Shaping a nanobody against S-adenosylmethionine decarboxylase proenzyme

The target is S-adenosylmethionine decarboxylase proenzyme from Bacillota: MRALGRHVLAEVYGCSFEILNDIKKVEEIMVKAALEAGAEIREVCFHKFSPQGVSGVVVISESHLAIHTWPELGYAAVDVFTCGERVNPWDACRYLTEKFKAADVHATEIERGVIEPPQAAAVNL

The starting binder is a nanobody of 114 residues: QVQLVESGGGLVQAEGSLRLSCLVSGDIDNILLMGWYRQAPGKQREFVARIAAEGSTIYADSVRGRFTISKDNSKKTLYLQMGSLQPEDTAVYYCRLQARGDYWGQGTQVTVSS

Modelled complex:
Amino acid sequence: MRALGRHVLAEVYGCSFEILNDIKKVEEIMVKAALEAGAEIREVCFHKFSPQGVSGVVVISESHLAIHTWPELGYAAVDVFTCGERVNPWDACRYLTEKFKAADVHATEIERGVIEPPQAAAVNL
Amino acid sequence: QVQLVESGGGLVQAEGSLRLSCLVSGDIDNILLMGWYRQAPGKQREFVARIAAEGSTIYADSVRGRFTISKDNSKKTLYLQMGSLQPEDTAVYYCRLQARGDYWGQGTQVTVSS
């Protein structure tokens, strides 16, 4: 394995204020996204900010999912970080995109924990 | 290599209908959204409609009730059925596929005459 983990960073746009500001709904969607991807849930921690916004983490056996919402912008920043081959972070992203009713999404996968001989070239992002 | 090719554009009279097609070629995994955008001369590209992998749809307010987005996974084709067309719908229409990559077609011209 060239890398220890796969980290999908998703920009989720065009969501309703009501969905992104509802801590119970955000938590439900994030937990179910992890389950759809085949993950085993370990811990869940979500916080509602004043006047708006939700942040949270779903800890899974092979890393985590995280989110922070900006309901006033219809935007959420989502992280799906997985280790091993059993959990597909893109399955979680697909579920999230559907259930947040996103109009638009930009997702990028980054390899984490690249352990190689020292002559590897720098990655341009 | 993933490519998107639109077809079905053309000239149509007001209140007419057109059906746009977008053929997806190549292997692609992890499709998140497929959609249609449009750009009129001198304006920014704007959202028209999108369909999620599981089939749910979202429409811009300006086209709701007149346009229908759909897909046929077996034919790897995205559709936009456009009804009750007005001159304001005149634009180049672009197919978009959002997955691990973000892919756009080259566009097809739709012109609605009064």
């Amino acid at each position: 394995m060239r890398a220890l983990g796969r980290h999908v960073l998703a920009e989720v746009y065009g969501c309703s204020f009501e969905i992104l500001n509802d801590i119970k709904k955000v938590e439900e969607i994030m937990v179910k996204a992890a389950l759809e991807a085949g993950a085993e849930i370990r811990e869940v921690c979500f916080h509602k900010f004043s006047p708006q916004g939700v942040s949270g983490v779903v800890v899974i056996s092979e890393s985590h999912l995280a989110i922070h919402t900006w309901p006033e912008l219809g935007y959420a920043a989502v992280d799906v970080f997985t280790c091993g081959e059993r959990v597909n972070p893109w399955d979680a992203c697909r579920y999230l995109t559907e259930k947040f009713k996103a109009a638009d999404v930009h997702a990028t996968e980054i390899e984490r924990g690249v352990i190689e001989p020292p002559q590897a070239a720098a990655v341009n992002l | 290599q993933v490519q998107l090719v639109e077809s079905g554009g053309g000239l149509v009279q007001a209140e007419g209908s057109l059906r746009l097609s977008c053929l997806v070629s190549g292997d692609i995994d992890n499709i998140l959204l497929m959609g249609w955008y449009r750009q009129a001369p001198g304006k920014q590209r704007e959202f028209v409609a999108r369909i999620a992998a599981e089939g749910s749809t979202i429409y811009a307010d300006s086209v709701r009730g007149r346009f229908t987005i759909s897909k046929d996974n077996s034919k790897k084709t995205l559709y936009l059925q456009m009804g009750s067309l007005q001159p304001e719908d005149t634009a180049v229409y672009y197919c978009r596929l959002q997955a691990r990559g973000d892919y756009w077609g080259q566009g097809t011209q739709v012109t609605v005459s009064s």

The site on the target runs along a helix carrying W90, C93, R94, T97 and E98, turns through a loop at K101 and A102, and continues into a strand from A103 to A107. Residues are numbered sequentially along each chain, without an antibody numbering scheme. All structures and outcomes here are computer predictions, not measurements. Each candidate carries one or two swaps in the binder and is compared with the parent sequence, meaning the best design so far.

Binder R50 hydrogen-bonds to the backbone of target A102 and rests against A103. Does R50T leave predicted binding unchanged? No, it goes down. Threonine only grazes target A103 and loses the hydrogen bond, probably because it is too short. New hydrogen bonds from binder E54 and S56 to target E98 do not make up the difference.

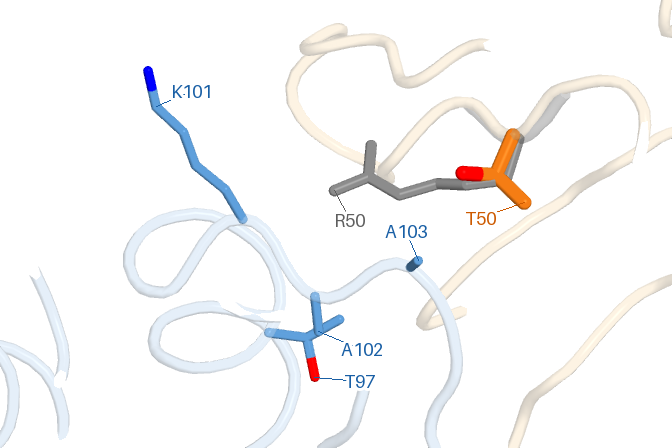
R50T beside target K101, A102 and A103, with the old side chain gray, the new one orange and target residues blue. In every panel, a dashed line is a polar contact in that particular model; the text goes by what most predictions agree on, which may be fewer bonds.

Would you expect R50F, which puts a ring in place of that same arginine by target A102 and A103, to loosen the modelled hold? Yes, it loosens greatly. The binder can no longer be placed with confidence, so its new contacts are unknown. A likely reason is that phenylalanine offers bulk without arginine's flexible reach or hydrogen-bonding tip.

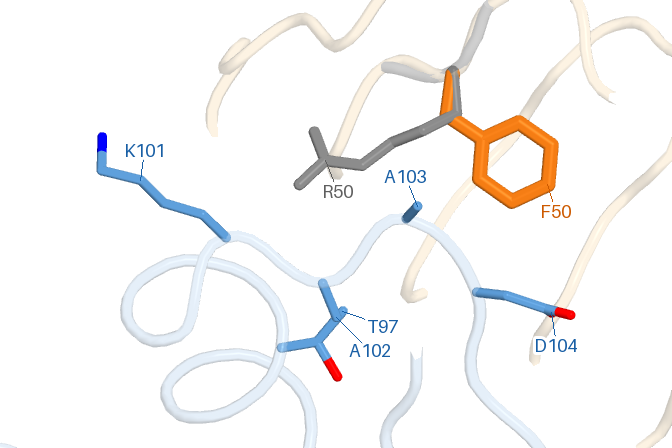
R50F laid onto the earlier design's pose, near target A102, A103 and D104.

Binder N30 lies against target W90. Does N30S make this a weaker binder in the prediction? No, binding is about the same, and the parent sequence stays. Serine still meets target W90 and adds a hydrogen bond to D91, while binder Q98 and R100 lose packing against target V105 and E109, respectively. The gain and losses may cancel.

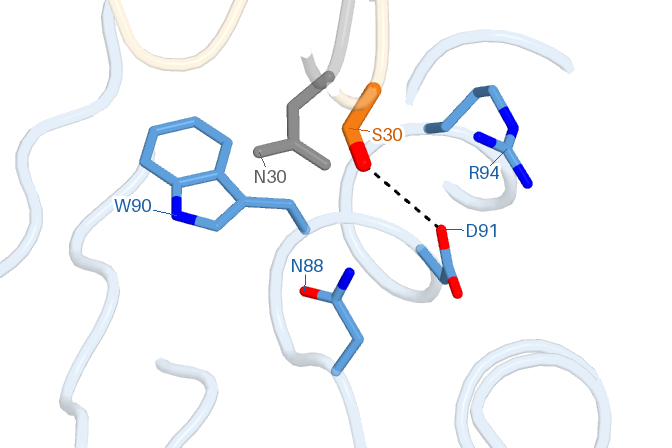
N30S with target N88, W90, D91 and R94.

Binder I28 has no lasting contact with the target, while I58 leans on target K101. You need predicted binding at least as good as the parent sequence's, so does I28V/I58K clear that bar? No, it falls short. V28 remains out of contact, and K58 hydrogen-bonds to the backbones of target G14 and K101 and touches A103. These contacts do not explain the drop, and neither swap can be blamed alone.

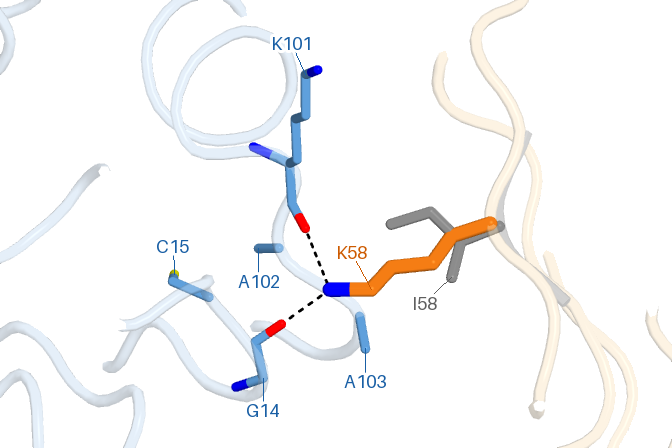
I58K with target G14, K101 and A103.

Binder N30 and A53 sit against target W90 and R94, respectively. Does N30D/A53V leave computed binding unchanged? No, it goes up, and this candidate becomes the parent sequence. Both new residues keep the old partners. Elsewhere, binder F47 gains contact with target A103 and binder A52 with target E98, while binder R100 loses its packing against target E109. The pair may seat the binder more snugly, though the credit cannot be divided.

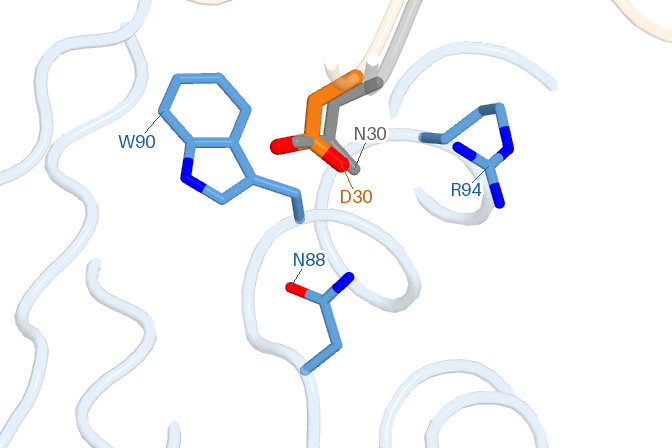
N30D with target N88, W90 and R94.

Binder E54 now lies against target E98, bringing two negative charges together. Would you expect E54R to loosen the predicted hold? Yes, it loosens. Arginine still touches target E98 but forms no salt bridge with it. Opposite charges pair well only when the geometry allows, and this long side chain may fit the spot poorly.

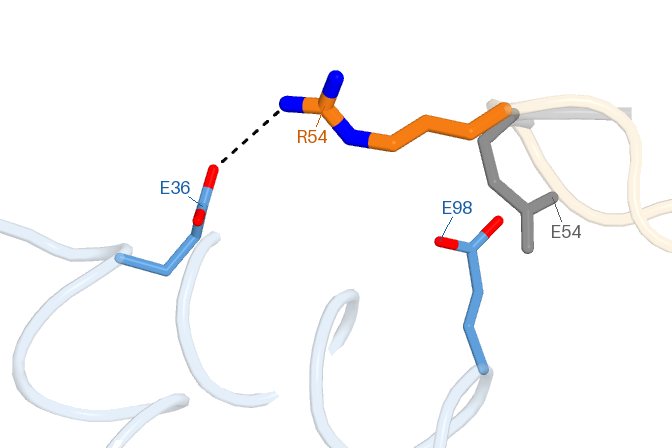
E54R with target E36 and E98.

Binder R100 rests on target W90, forms a salt bridge with E109 and sits near the positive R6. Does R100K weaken predicted binding? No, it is essentially unchanged, and the swap is not kept. Lysine reproduces all three relationships, which suggests that either long, positive side chain serves here.

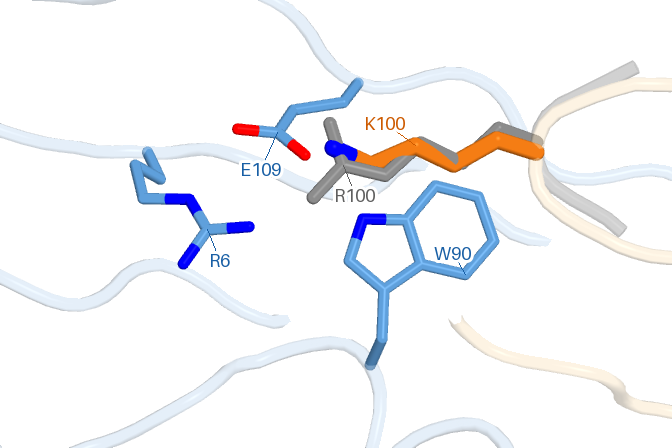
R100K with target R6, W90 and E109.

Binder L32 nestles among target W90, C93, R94 and V105, between helix and strand. Does L32F at least match the parent sequence in modelled binding? No, it falls far short. No reliable arrangement of the complex emerges. The space that accommodates leucine is probably too tight for a larger, rigid ring.

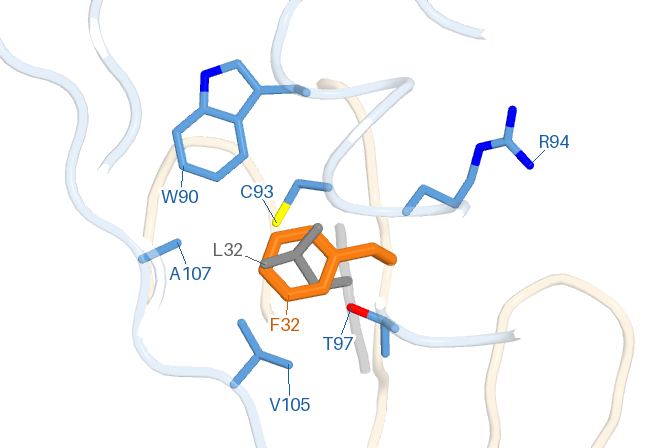
L32F with target W90, C93, R94 and V105.

Binder E54 still presses against the like-charged target E98. Does E54D leave predicted binding unchanged? No, it goes up, and the swap joins the parent sequence. Aspartate keeps both the contact and the nearby like charge, and adds a backbone hydrogen bond with target E98. The shorter side chain may let the loop settle against the helix, a fit that seems to matter more than charge pairing.

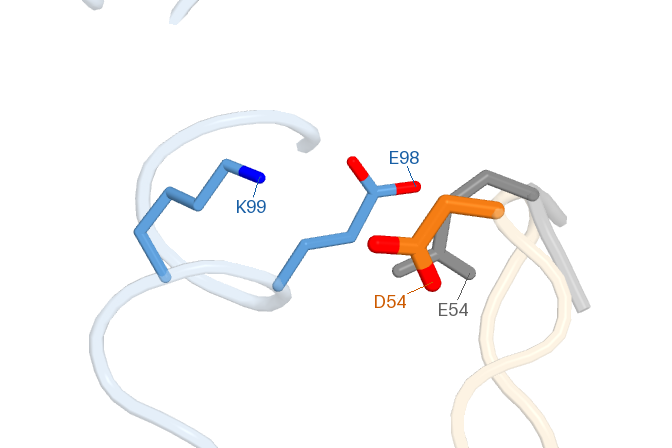
E54D with target E98 and K99.

Binder D102, in the third binding loop (CDR3), makes no consistent contact with the target. Would you expect D102T to loosen the computed hold? No, it tightens it, and the swap is carried forward. Threonine both hydrogen-bonds to target H106 and packs against it, a plausible benefit of having a hydroxyl and a methyl group side by side.

Nearby contacts shift too. Binder Y37 gains a hydrogen bond to target D104, and binder R96 adds packing against D104 and a hydrogen bond to the backbone of target V105. Binder Q98 gives up its hydrogen bonds to those two residues, and binder R100 loses its salt bridge with target E109.

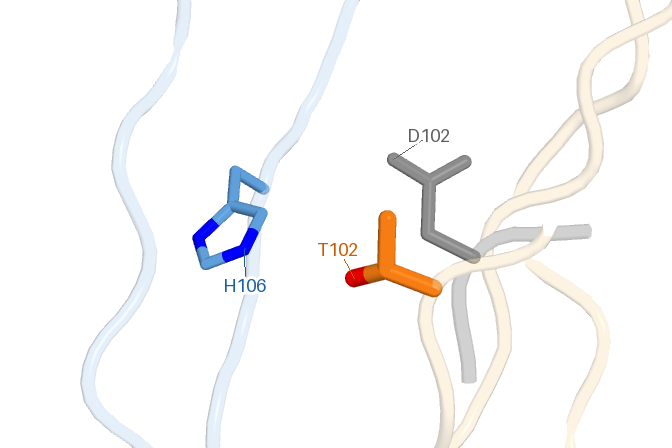
D102T with target H106.

Binder L33 fits against target T97, D104 and V105, while binder D54 has its backbone hydrogen bond with target E98. Does L33R/D54K make a weaker binder in the prediction? Yes, a much weaker one, with no trustworthy placement on the target. Forcing a long, charged arginine into leucine's place may be costly, but the charge reversal at 54 could also contribute.

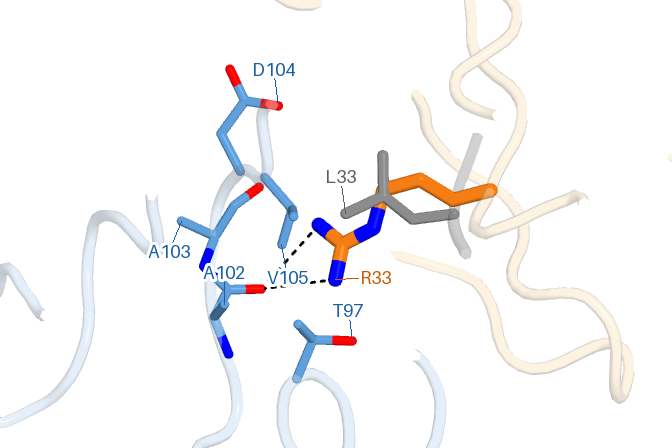
L33R with target T97, D104 and V105.

Binder V53 touches target R94, next to binder D54 on target E98. Does V53H/D54K clear the bar set by the parent sequence's predicted binding? No, it falls short. H53 still meets target R94, and K54 keeps the backbone hydrogen bond but no longer packs against E98. Binder I31, A52 and S56 gain contacts with the helix, while binder L33 loses target T97. The result fits the idea that long, positive residues suit position 54 poorly, although the histidine may share the blame.

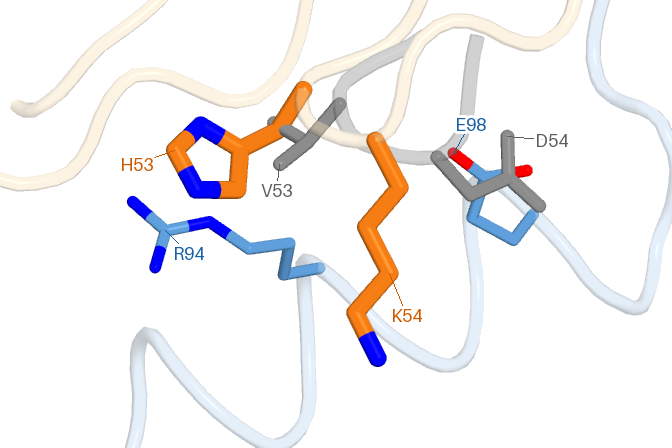
V53H/D54K with target R94 and E98.

Binder R50 still reaches the backbone of target A102 and lies along A103. Does R50L leave modelled binding unchanged? No, it drops sharply, and the binder's position becomes uncertain. Threonine, phenylalanine and leucine all fare worse than arginine, suggesting that this position needs length and a hydrogen-bond donor together.

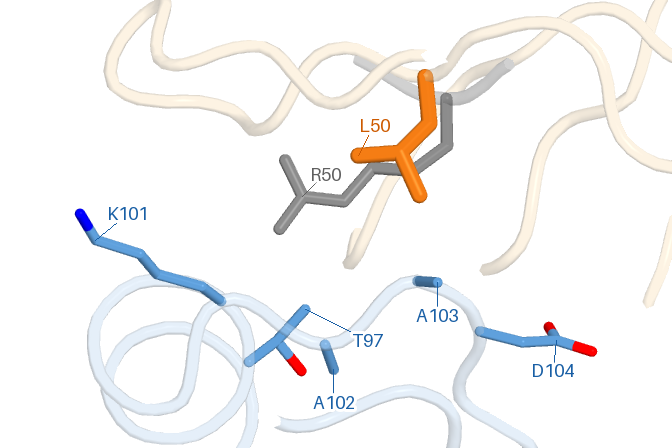
R50L with target K101, A102 and A103.

Binder D30 hydrogen-bonds to target N88 and rests on W90 near the negative D91, while binder A99 only brushes target W90 and A107. Would you expect D30F/A99I to loosen the predicted hold? Yes, by a large margin. F30 lies against target W90 and R94 without the bond to N88, and I99 hardly reaches W90. Binder I31 and A52 gain contacts with the helix. Added bulk and a lost polar contact may be responsible, but the two swaps cannot be separated.

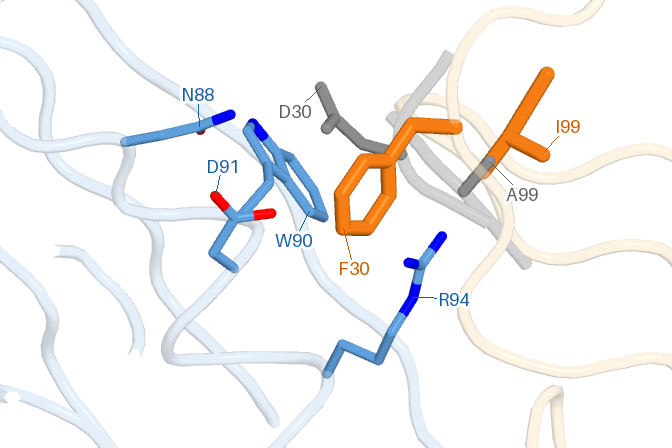
D30F/A99I with target N88, W90, D91 and R94.

In the current parent sequence, binder R100 leans on target W90 close to the positive R6. Does R100I weaken computed binding? Yes, it is weaker. Isoleucine keeps the contact with target W90 and removes the like-charge pairing, so the contacts offer no clear explanation. Since lysine is tolerated, length or a positive charge in the vicinity of target E109 may matter.

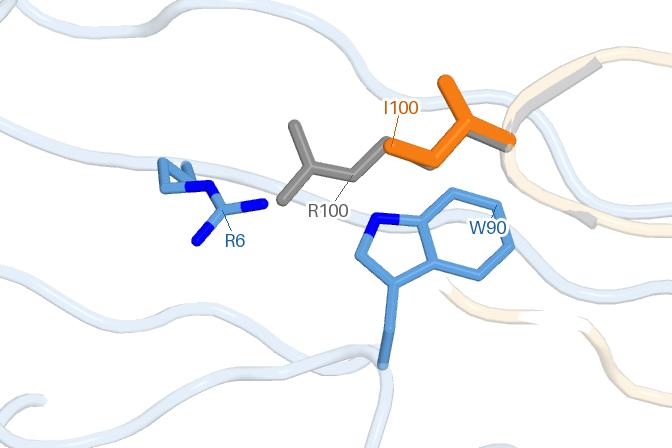
R100I with target R6 and W90.

Binder D30 engages target N88 and W90, and binder I31 only skims target R94. Does D30S/I31V measure up to the parent sequence in predicted binding? Yes, it roughly matches it, though it is not kept. S30 stays against target W90 without the bond to N88, and V31 still skims R94. Binder R100 regains its salt bridge with target E109, while binder L32 loses contact with target V105. The bond to N88 appears dispensable in this setting.

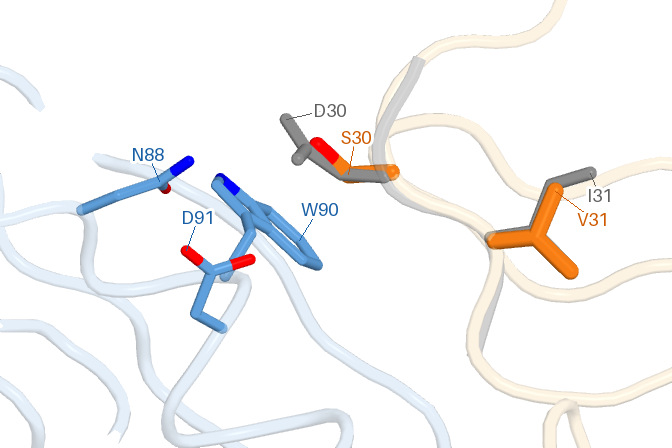
D30S/I31V with target N88, W90 and D91.

Would you expect I31P, at the binder position that just brushes target R94, to loosen the modelled hold? No, the hold is about the same, and the parent sequence stays. Proline makes the same faint contact. The loop apparently accepts its constrained backbone, and the side chain seems to contribute little.

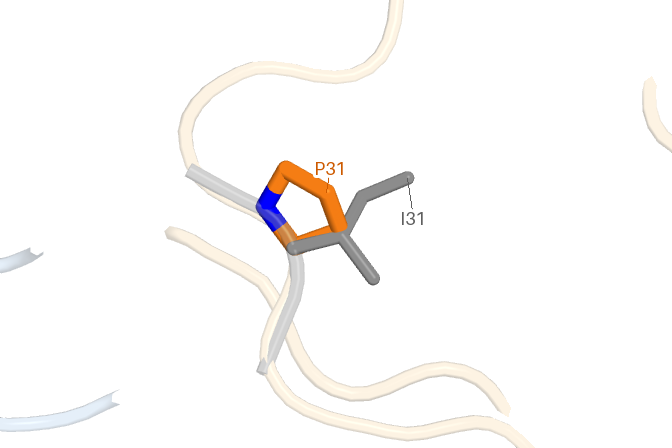
I31P, with no target residue close enough to be drawn.

Does I31V alone, trimming that same isoleucine near target R94, make a weaker binder in the prediction? No, binding is practically unchanged, and the swap is left out. Valine touches target R94 just as lightly. This also suggests that D30S has little effect of its own in the earlier pair.

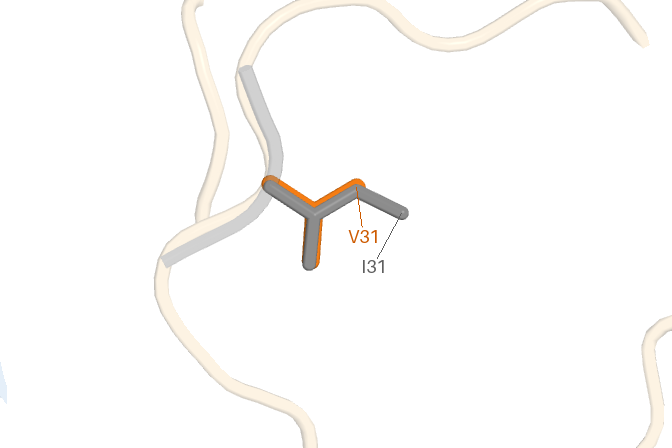
I31V, with no target residue near enough to appear.

The best design overall carries N30D/A53V/E54D/D102T. It is predicted to bind far better than the starting nanobody, with a confidently modelled interface. Its sequence is: QVQLVESGGGLVQAEGSLRLSCLVSGDIDDILLMGWYRQAPGKQREFVARIAVDGSTIYADSVRGRFTISKDNSKKTLYLQMGSLQPEDTAVYYCRLQARGTYWGQGTQVTVSS

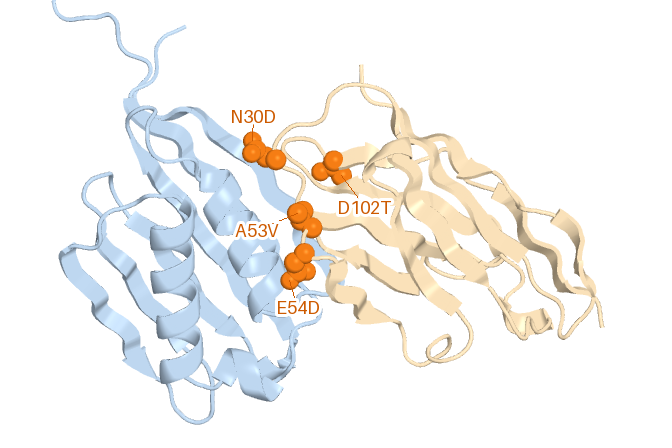
The whole final complex, with the target pale blue, the binder pale orange and the side chains that differ from the start as orange spheres.

Against this target, the predictions favor a binder that covers the helix and the strand together. Binder L32 and L33 supply medium-sized hydrophobic side chains between them, and R50 supplies a long hydrogen-bond donor that reaches the backbone of target A102. Along the strand, binder Y37 and R96 make polar contacts with target D104, and binder Q98 lies against target V105 and H106, although none of these three is varied here. Binder F47 and I58 add hydrophobic packing around target A103.

Around that core, the predictions favor threonine at binder position 102 against target H106, a short aspartate at 54 against target E98, and arginine or lysine at 100 beside target W90. They also favor a small polar residue at binder position 30 together with valine at 53, while 31 accepts isoleucine, valine or proline. They argue against phenylalanine at 32, shorter or nonpolar replacements for R50, a long positive side chain at 54 and isoleucine at 100. The pairs I28V/I58K, L33R/D54K, V53H/D54K and D30F/A99I are disfavored as well, and several of them show that new contacts alone do not ensure better predicted binding.